Scientist: The target is a bacterial ASCH domain-containing protein: MNIIFKEEALSELYETGKTKDKKYKQICKNKRLVDGYIRAVGIIYDVECTDELKNFSFLHYEKLRHQQKEPLSSVRLVNGLVERLLFKETQDGIEVELIEIDSTHYGNKK

The starting antibody Fv, numbered sequentially along each chain, is: VH: QVQLVQSGAEVKKPGASVKVSCKASGYTGRVSHSHWVRQAPGQGLEWMGYINQSYDFAKYAQNFQDRVTMTRDTSISTAYMELSRLRSDDTAVYYCARGITLYLRGAPQYWGQGTTVTVSS VL: DIVMSQSPSSLSASVGDRVTITCKSSQSIYFEQKKKYALAWYQQKPGKSPKLLIYWASKLQSGVPDRFSGSGSGTDFTLTISSLQPEDFATYYCQQYNRGWTFGQGTKLEIK

Modelled complex:
């Protein structure tokens, strides 16, 4: 799929495994999270549409619905950790915009 | 220094299958996609597909989707391409290729030496 | 599928000549993330694997002589050899890598 990175930090993290952006300082210290992020982005590049993400059960792909906001989607970076990659689906699910890595309560939501 | 070494030449009959291997060496860090490209005698380059070696995902070119299988063995850094129901027009040199970055959309810098597959009755 | 069309199919030239090879894509190959065209050029000699010359339409691969250059935008792309050398007689391919890989049919560059 086509991927748009909302922030340069997300692109840097995918391409190099590092970023200077302080927002992701703790993630950069955790090799499992970095590797999980690179894997998740790689899978998003590989699939033809977001519906195919369902074939990767370890991603725990979800569409997050909020009545007053544009819908976001998420995948889990590491099984057993709370961090999730949040993204928007565009072009009827054949393009995504990566928004952020969320380390908050959203990662624990069922 | 990355090197891609392919298995030796093969002669097959129509209807048989062939499995070509591609062993990577000198590669450290995260494993990326292994692409397969073939070239019939006197013809251009034809992309067949790729396999991601990190999470066992393959994508095939439309013309090969029903006859090709790409697999991997990460313990020996080797990718495989198997083409079934061979025809005489499958006679070609088969290449494996890789880019130098994790970035999926990088142009391939590294190519194997090629594997000649001859299909003759 | 994105079709890549090269022109000419073959070319005869002398050492020292400036040569130009063109490639056209059937669809956009613009990669929004890099703000660049996902286009590469390869050189292939008989019995050898392809060798990468140019990527992102205009970026010279390390170790490639600077007489090779790439240009273009939209769907129209050009490989230029500014002063042809004896070792440059080969077949040249363009490739898109924006969605899968698609190669042009090749341009055979022969000695005159």
């Amino acid at each position: 799929m086509n991927i748009i990175f909302k922030e340069e930090a997300l692109s840097e993290l995918y391409e190099t495994g590092k970023t200077k952006d302080k927002k992701y300082k703790q993630i950069c210290k955790n090799k499992r999270l970095v590797d999980g992020y690179i894997r998740a982005v790689g899978i998003i590049y590989d699939v033809e549409c977001t519906d195919e993400l369902k074939n990767f059960s370890f991603l725990h792909y979800e569409k997050l619905r909020h009545q007053q906001k544009e819908p976001l989607s998420s995948v889990r970076l590491v099984n057993g950790l709370v961090e999730r990659l949040l993204f928007k689906e565009t072009q009827d699910g054949i393009e995504v915009e990566l928004i952020e890595i969320d380390s908050t309560h959203y990662g624990n939501k069922k | 220094q990355v090197q891609l070494v392919q298995s030796g030449a093969e002669v097959k009959k129509p209807g048989a299958s062939v499995k070509v291997s591609c062993k990577a060496s000198g590669y450290t860090g995260r494993v990326s996609h292994s692409h397969w490209v073939r070239q019939a005698p006197g013809q251009g380059l034809e992309w067949m597909g790729y396999i991601n070696q990190s999470y066992d995902f393959a994508k095939y070119a439309q013309n090969f989707q029903d006859r090709v299988t790409m697999t991997r063995d990460t313990s020996i850094s080797t990718a495989y391409m198997e083409l079934s129901r061979l025809r005489s027009d499958d006679t070609a040199v088969y290449y494996c290729a890789r880019g130098i970055t994790l970035y999926l959309r990088g142009a391939p810098q590294y190519w194997g030496q090629g594997t000649t597959v001859t299909v003759s009755s | 599928d994105i079709v890549m069309s090269q022109s000419p199919s073959s070319l005869s030239a002398s050492v020292g000549d400036r040569v130009t090879i063109t490639c056209k894509s059937s669809q956009s190959i613009y990669f929004e993330q890099k703000k660049k065209y996902a286009l590469a050029w390869y050189q292939q000699k008989p019995g050898k694997s392809p060798k990468l010359l140019i990527y992102w339409a205009s970026k010279l691969q390390s170790g490639v002589p600077d007489r090779f250059s790439g240009s273009g935008s939209g769907t129209d792309f050009t490989l230029t050899i500014s002063s042809l050398q004896p070792e440059d007689f080969a077949t040249y391919y363009c490739q898109q890598y924006n969605r899968g890989w698609t190669f042009g049919q090749g341009t055979k560059l022969e000695i005159k």

Colleague: All structures and binding effects here are computed predictions, not laboratory measurements.

Scientist: Does the first step, VH Y50N+Y55L+Y103I, improve complementarity? VH Y50 and Y55 hydrogen-bond to target D46, and VH Y103 lies against target Y14, E15 and Y45.

Colleague: No, predicted binding worsens greatly. No reliable pose emerges, perhaps because aromatic packing and hydroxyl bonds are removed together.

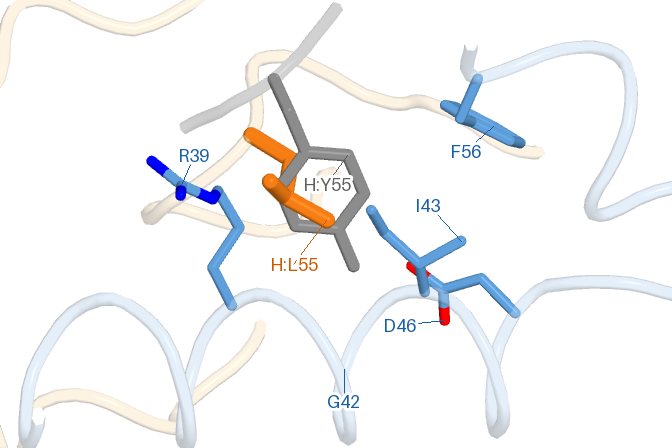
VH Y55L near target R39, I43 and D46, with the old side chain gray, the new orange and target residues blue. Here and below, any dashes link polar atoms that lie close in one sampled model; only those that persist from model to model count as bonds in the text.

Scientist: What is expected of VH H33R+T101G+R105T? VH H33 hydrogen-bonds to target D46, VH R105 bonds to target M1's backbone, and VH T101 has no stable contact.

Colleague: Probably much stronger binding, and this becomes the baseline. VH R33 forms a salt bridge with target D46, which loses its bond to VH N52. The other new residues make no lasting contact. Charge pairing plausibly helps, though no substitution is isolated.

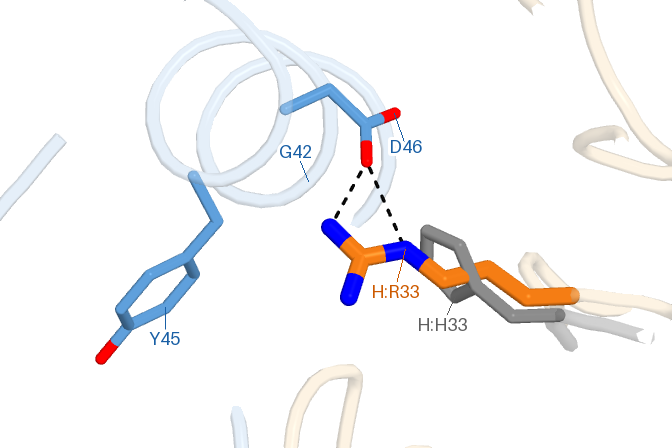
VH H33R near target G42, Y45 and D46.

Scientist: Is VH R33N+Y55R + VL F31I stronger, weaker or unchanged? Both VH residues hold target D46, while VL F31 rests on target Y45.

Colleague: Much weaker in the prediction, with no dependable pose. Removing that grip on the aspartate is a likely cause.

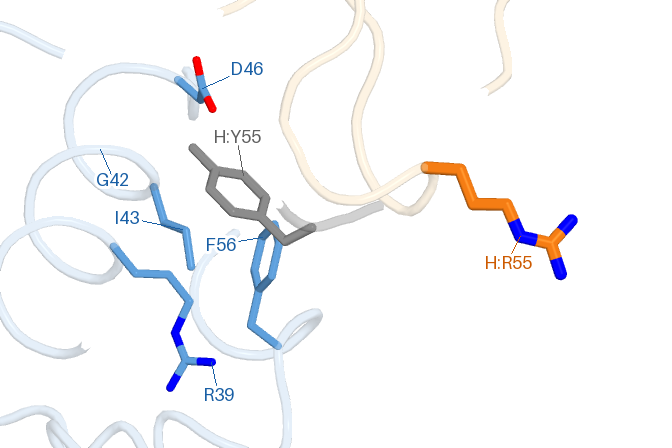
VH Y55R, overlaid on the earlier pose, near target R39, I43 and D46.

Scientist: Does VH S34I+S54D + VL Q33L improve the fit? Neither serine has a steady contact; VL Q33 touches target F5 and hydrogen-bonds to target E15 and Y45.

Colleague: Yes, predicted binding improves, making this the baseline. VH D54 pairs with target R39, VL L33 covers target F5, S11, Y14 and E15, and VH I34 stays out of contact. The added salt bridge and packing may outweigh lost hydrogen bonds, including CDR-H3's to target Y14 and E15.

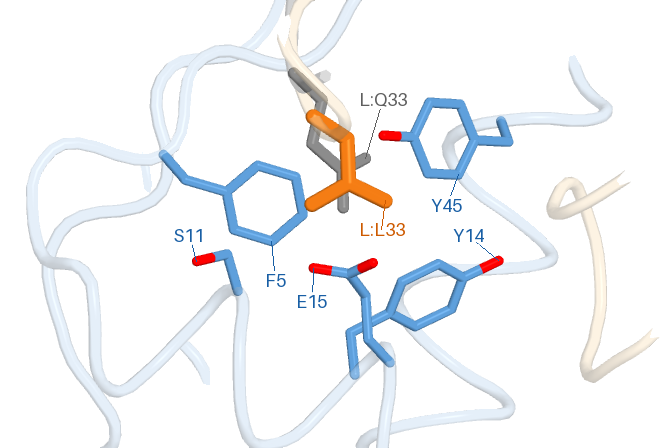
VL Q33L near target F5, S11, Y14 and E15.

Scientist: What should VH L104P + VL E32K+L33Q do? VH L104 touches target Y45, VL E32 grazes the target's N-terminal strand, and VL L33 covers the target F5 patch.

Colleague: Predicted binding is about the same, so the baseline stays. Proline keeps the tyrosine contact, VL K32 pairs with target E95, and VL Q33 bonds to target S11. Polar gains may offset reduced packing.

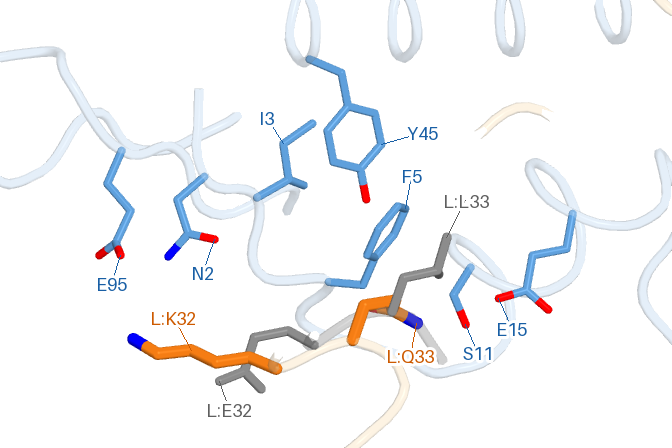
VL E32K+L33Q near target F5, S11 and E95.

Scientist: How would you classify VH D54E+F57L + VL K34E? VH D54 pairs with target R39, VH F57 contacts target D46 and F56, and VL K34 pairs with target E15.

Colleague: A far weaker predicted binder, without a trustworthy pose. Placing an acid opposite target E15 could cause repulsion, compounding the loss of an aromatic ring.

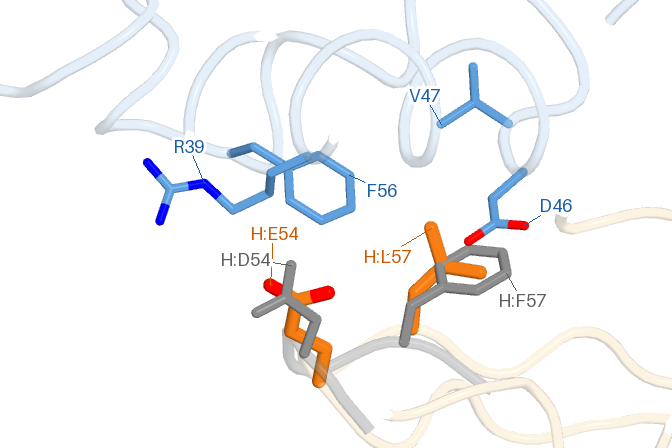
VH D54E+F57L near target R39, D46 and F56.

Scientist: Does VH Y50K+N52R+Y103M improve complementarity? VH Y50 bonds to target D46, which VH N52 only brushes; VH Y103 lies on target I38 and G42.

Colleague: No, modelled binding falls sharply. Both new cations pair with target D46, but VH Y55 and K59 lose their hydrogen bonds to it. Extra positive charge may crowd a site already well served.

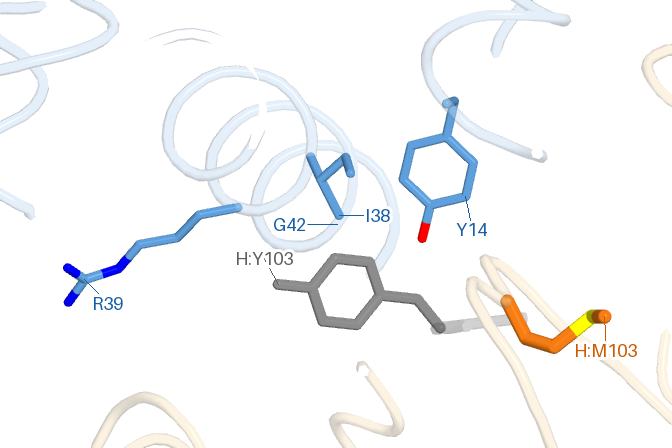
VH Y103M near target Y14, I38 and G42.

Scientist: What is the outlook for VH Y103Q + VL L33Y+K34Y? The old residues meet target I38 and G42, the F5 patch, and E15, respectively.

Colleague: Binding is expected to diminish. VH Q103 touches target E15, while VL Y33 and Y34 hydrogen-bond to target S11 and E15. These probably fail to replace the nonpolar packing and salt bridge.

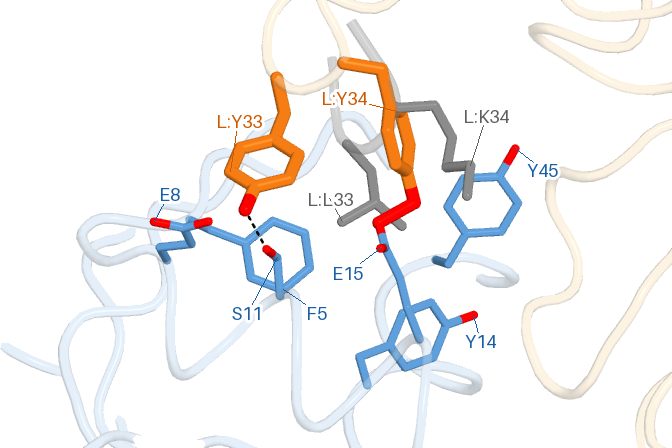
VL L33Y+K34Y near target F5, S11 and E15.

Scientist: Stronger, weaker or no change for VH D54L+Y55W + VL L33N? VH D54 pairs with target R39, VH Y55 bonds to target D46 and the G42 and I43 backbone, and VL L33 covers the target F5 patch.

Colleague: Much weaker, as computed. The salt bridge disappears, VH W55 keeps the aspartate bond but not the backbone bonds, and VL N33 packs less, though it bonds to target Y45. Each loss could contribute.

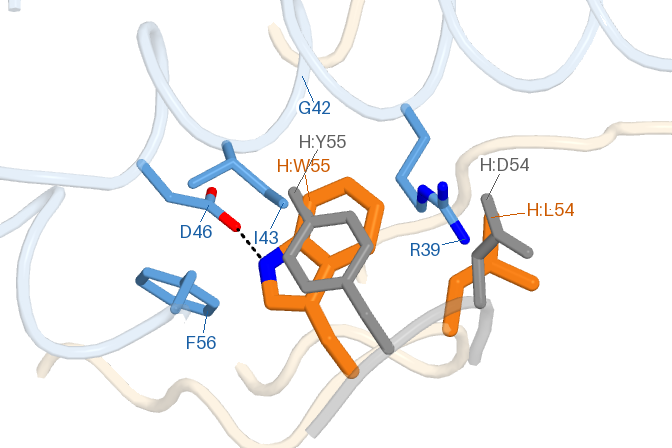
VH D54L+Y55W near target R39, G42, I43 and D46.

Scientist: Is the fit better with VH R33Y + VL F31Y+E32K? These residues currently pair with target D46, rest on target Y45 and skim the target's N-terminal strand.

Colleague: No, predicted binding is far worse. The pose shifts, VL Y31 leaves target Y45, and VL K32 only grazes target I4. VH Y33 hydrogen-bonds to target D46, probably a poor replacement for a charged partner.

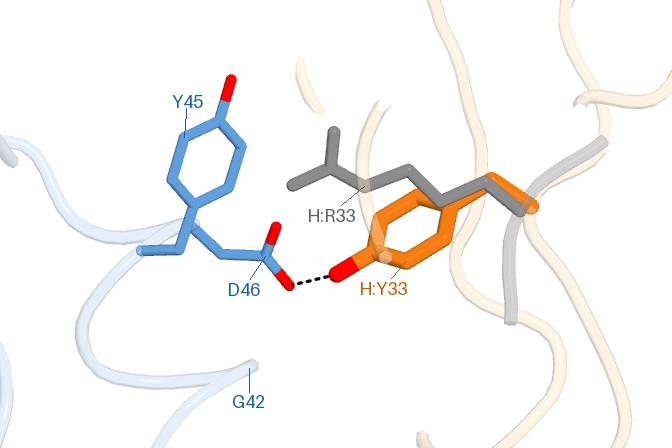
VH R33Y near target G42, Y45 and D46.

Scientist: What do you expect from VH D54W + VL F31I+K34H? It replaces the salt-bridge partners of target R39 and E15, and a ring against target Y45.

Colleague: Weaker predicted binding. VH W54 spreads over target D35, I38 and R39, VL H34 touches target E15, and VL I31 loses contact. Added bulk apparently cannot make up for the missing charge pairs and ring.

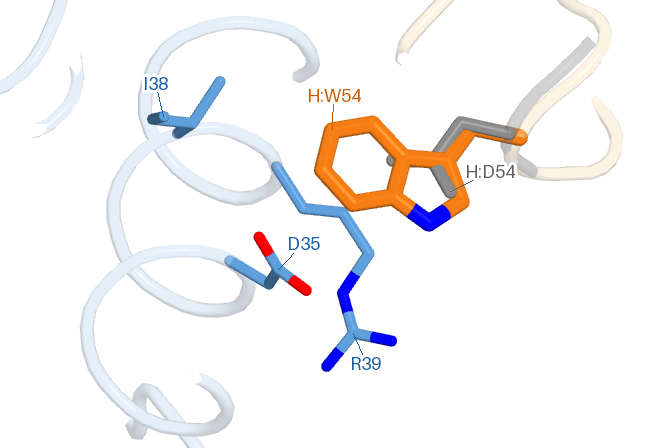
VH D54W near target D35, I38 and R39.

Scientist: Where does VH L102R+Y103F+T105R fall? VH L102 contacts target E15, which VH T105 brushes, and VH Y103 meets target I38 and G42.

Colleague: Essentially no predicted change, so the baseline stands. VH F103 settles on target Y14 and E15, and neither arginine engages much, suggesting this loop has some latitude.

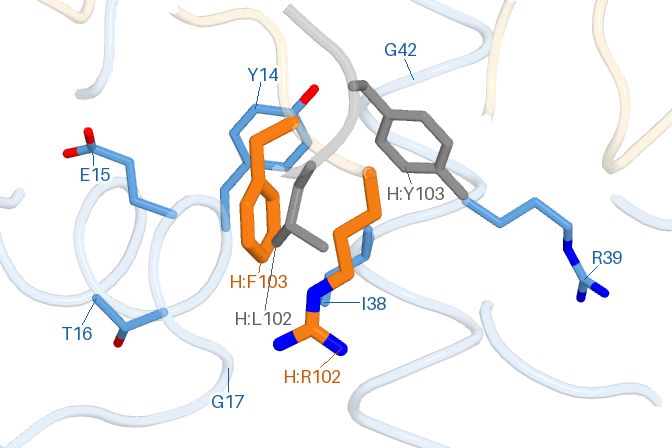
VH L102R+Y103F near target Y14, E15, T16 and I38.

Scientist: Does VH R33Y+N52Y+Y103N improve the interface? VH R33 pairs with target D46, VH N52 skims it, and VH Y103 contacts target I38 and G42.

Colleague: No, computed binding drops steeply. In a shifted pose, VH Y52 meets target I43 and VH N103 bonds to target Y14, but the salt bridges to target D46 and D35 vanish, likely costing more.

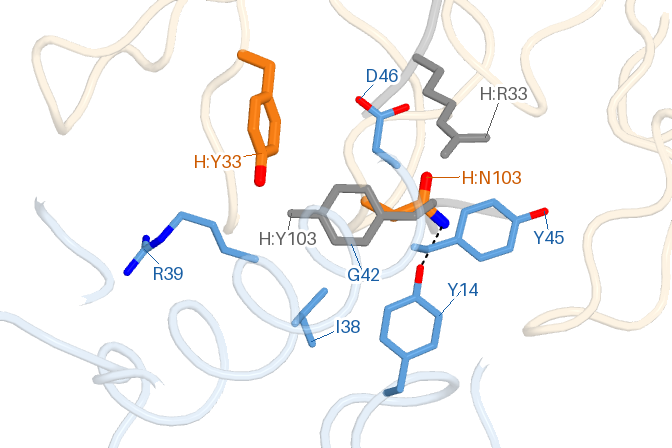
VH R33Y+Y103N near target Y14, R39 and D46.

Scientist: What is the likely outcome of VH R30S+Y55E+F57Y? VH R30 pairs with target D35 and touches target I38; both aromatics contact target D46 and F56.

Colleague: Greatly diminished predicted binding. The pose moves, the salt bridge goes, and neither VH E55 nor Y57 holds target D46. That aspartate may repel the glutamate.

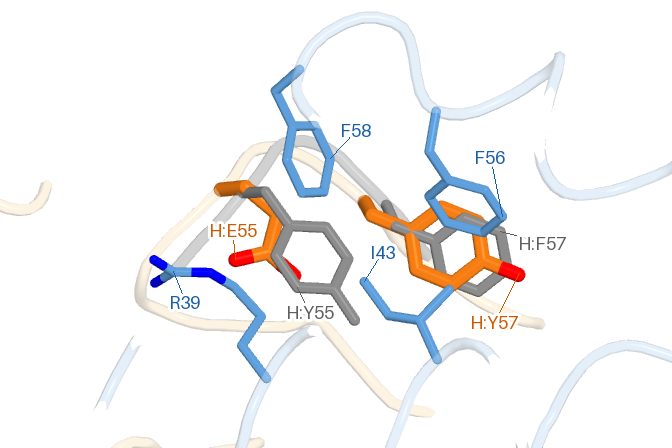
VH Y55E+F57Y near target R39, F56 and F58, with the old binder overlaid on the new pose.

Scientist: Which bin suits VH R33K+Y55F + VL K34R: stronger, weaker or unchanged? The cations pair with target D46 and E15, and VH Y55 hydrogen-bonds to target G42, I43 and D46.

Colleague: Far weaker, by prediction. Both salt bridges survive, but VH F55 makes no hydrogen bonds and packs less. The missing hydroxyl is the likeliest cause, though it is not tested alone.

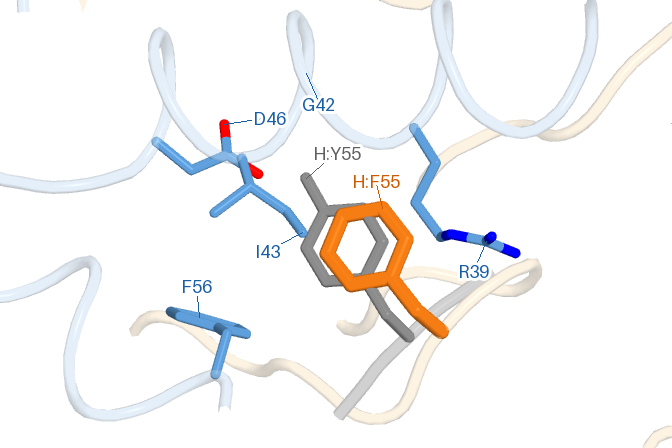
VH Y55F near target G42, I43 and D46.

Scientist: Which design is best overall?

Colleague: The step four baseline, carrying VH H33R+S34I+S54D+T101G+R105T + VL Q33L. It is predicted to bind far better than the start, with moderate confidence in its interface: VH: QVQLVQSGAEVKKPGASVKVSCKASGYTGRVSRIHWVRQAPGQGLEWMGYINQDYDFAKYAQNFQDRVTMTRDTSISTAYMELSRLRSDDTAVYYCARGIGLYLTGAPQYWGQGTTVTVSS VL: DIVMSQSPSSLSASVGDRVTITCKSSQSIYFELKKKYALAWYQQKPGKSPKLLIYWASKLQSGVPDRFSGSGSGTDFTLTISSLQPEDFATYYCQQYNRGWTFGQGTKLEIK

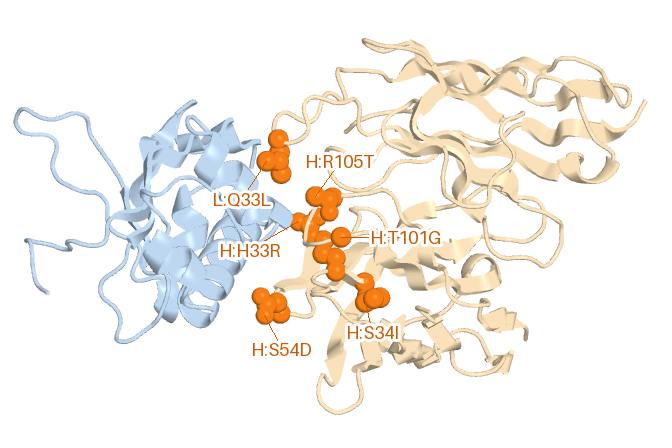
The final complex, with the target pale blue, the binder pale orange and substituted side chains as orange spheres.

Scientist: What does this target want from a binder?

Colleague: The predictions favor surrounding target D46 with VH R33, the hydroxyls of VH Y50 and Y55, and the ring of VH F57. They also favor matched charges: VH R30, D54 and K59 opposite target D35, R39 and E48, and VL K34 opposite target E15. Nonpolar VL F31 and VH L104 cover target Y45, and VL L33 covers the target F5 patch, although proline at VH 104 and glutamine at VL 33 appear tolerable in combination. VH 103 seems best kept aromatic.

Because substitutions come in groups, individual roles remain inferences. Still, the predictions argue against replacing VH Y55 even with another aromatic, crowding more cations around target D46, or trading salt bridges for bulk.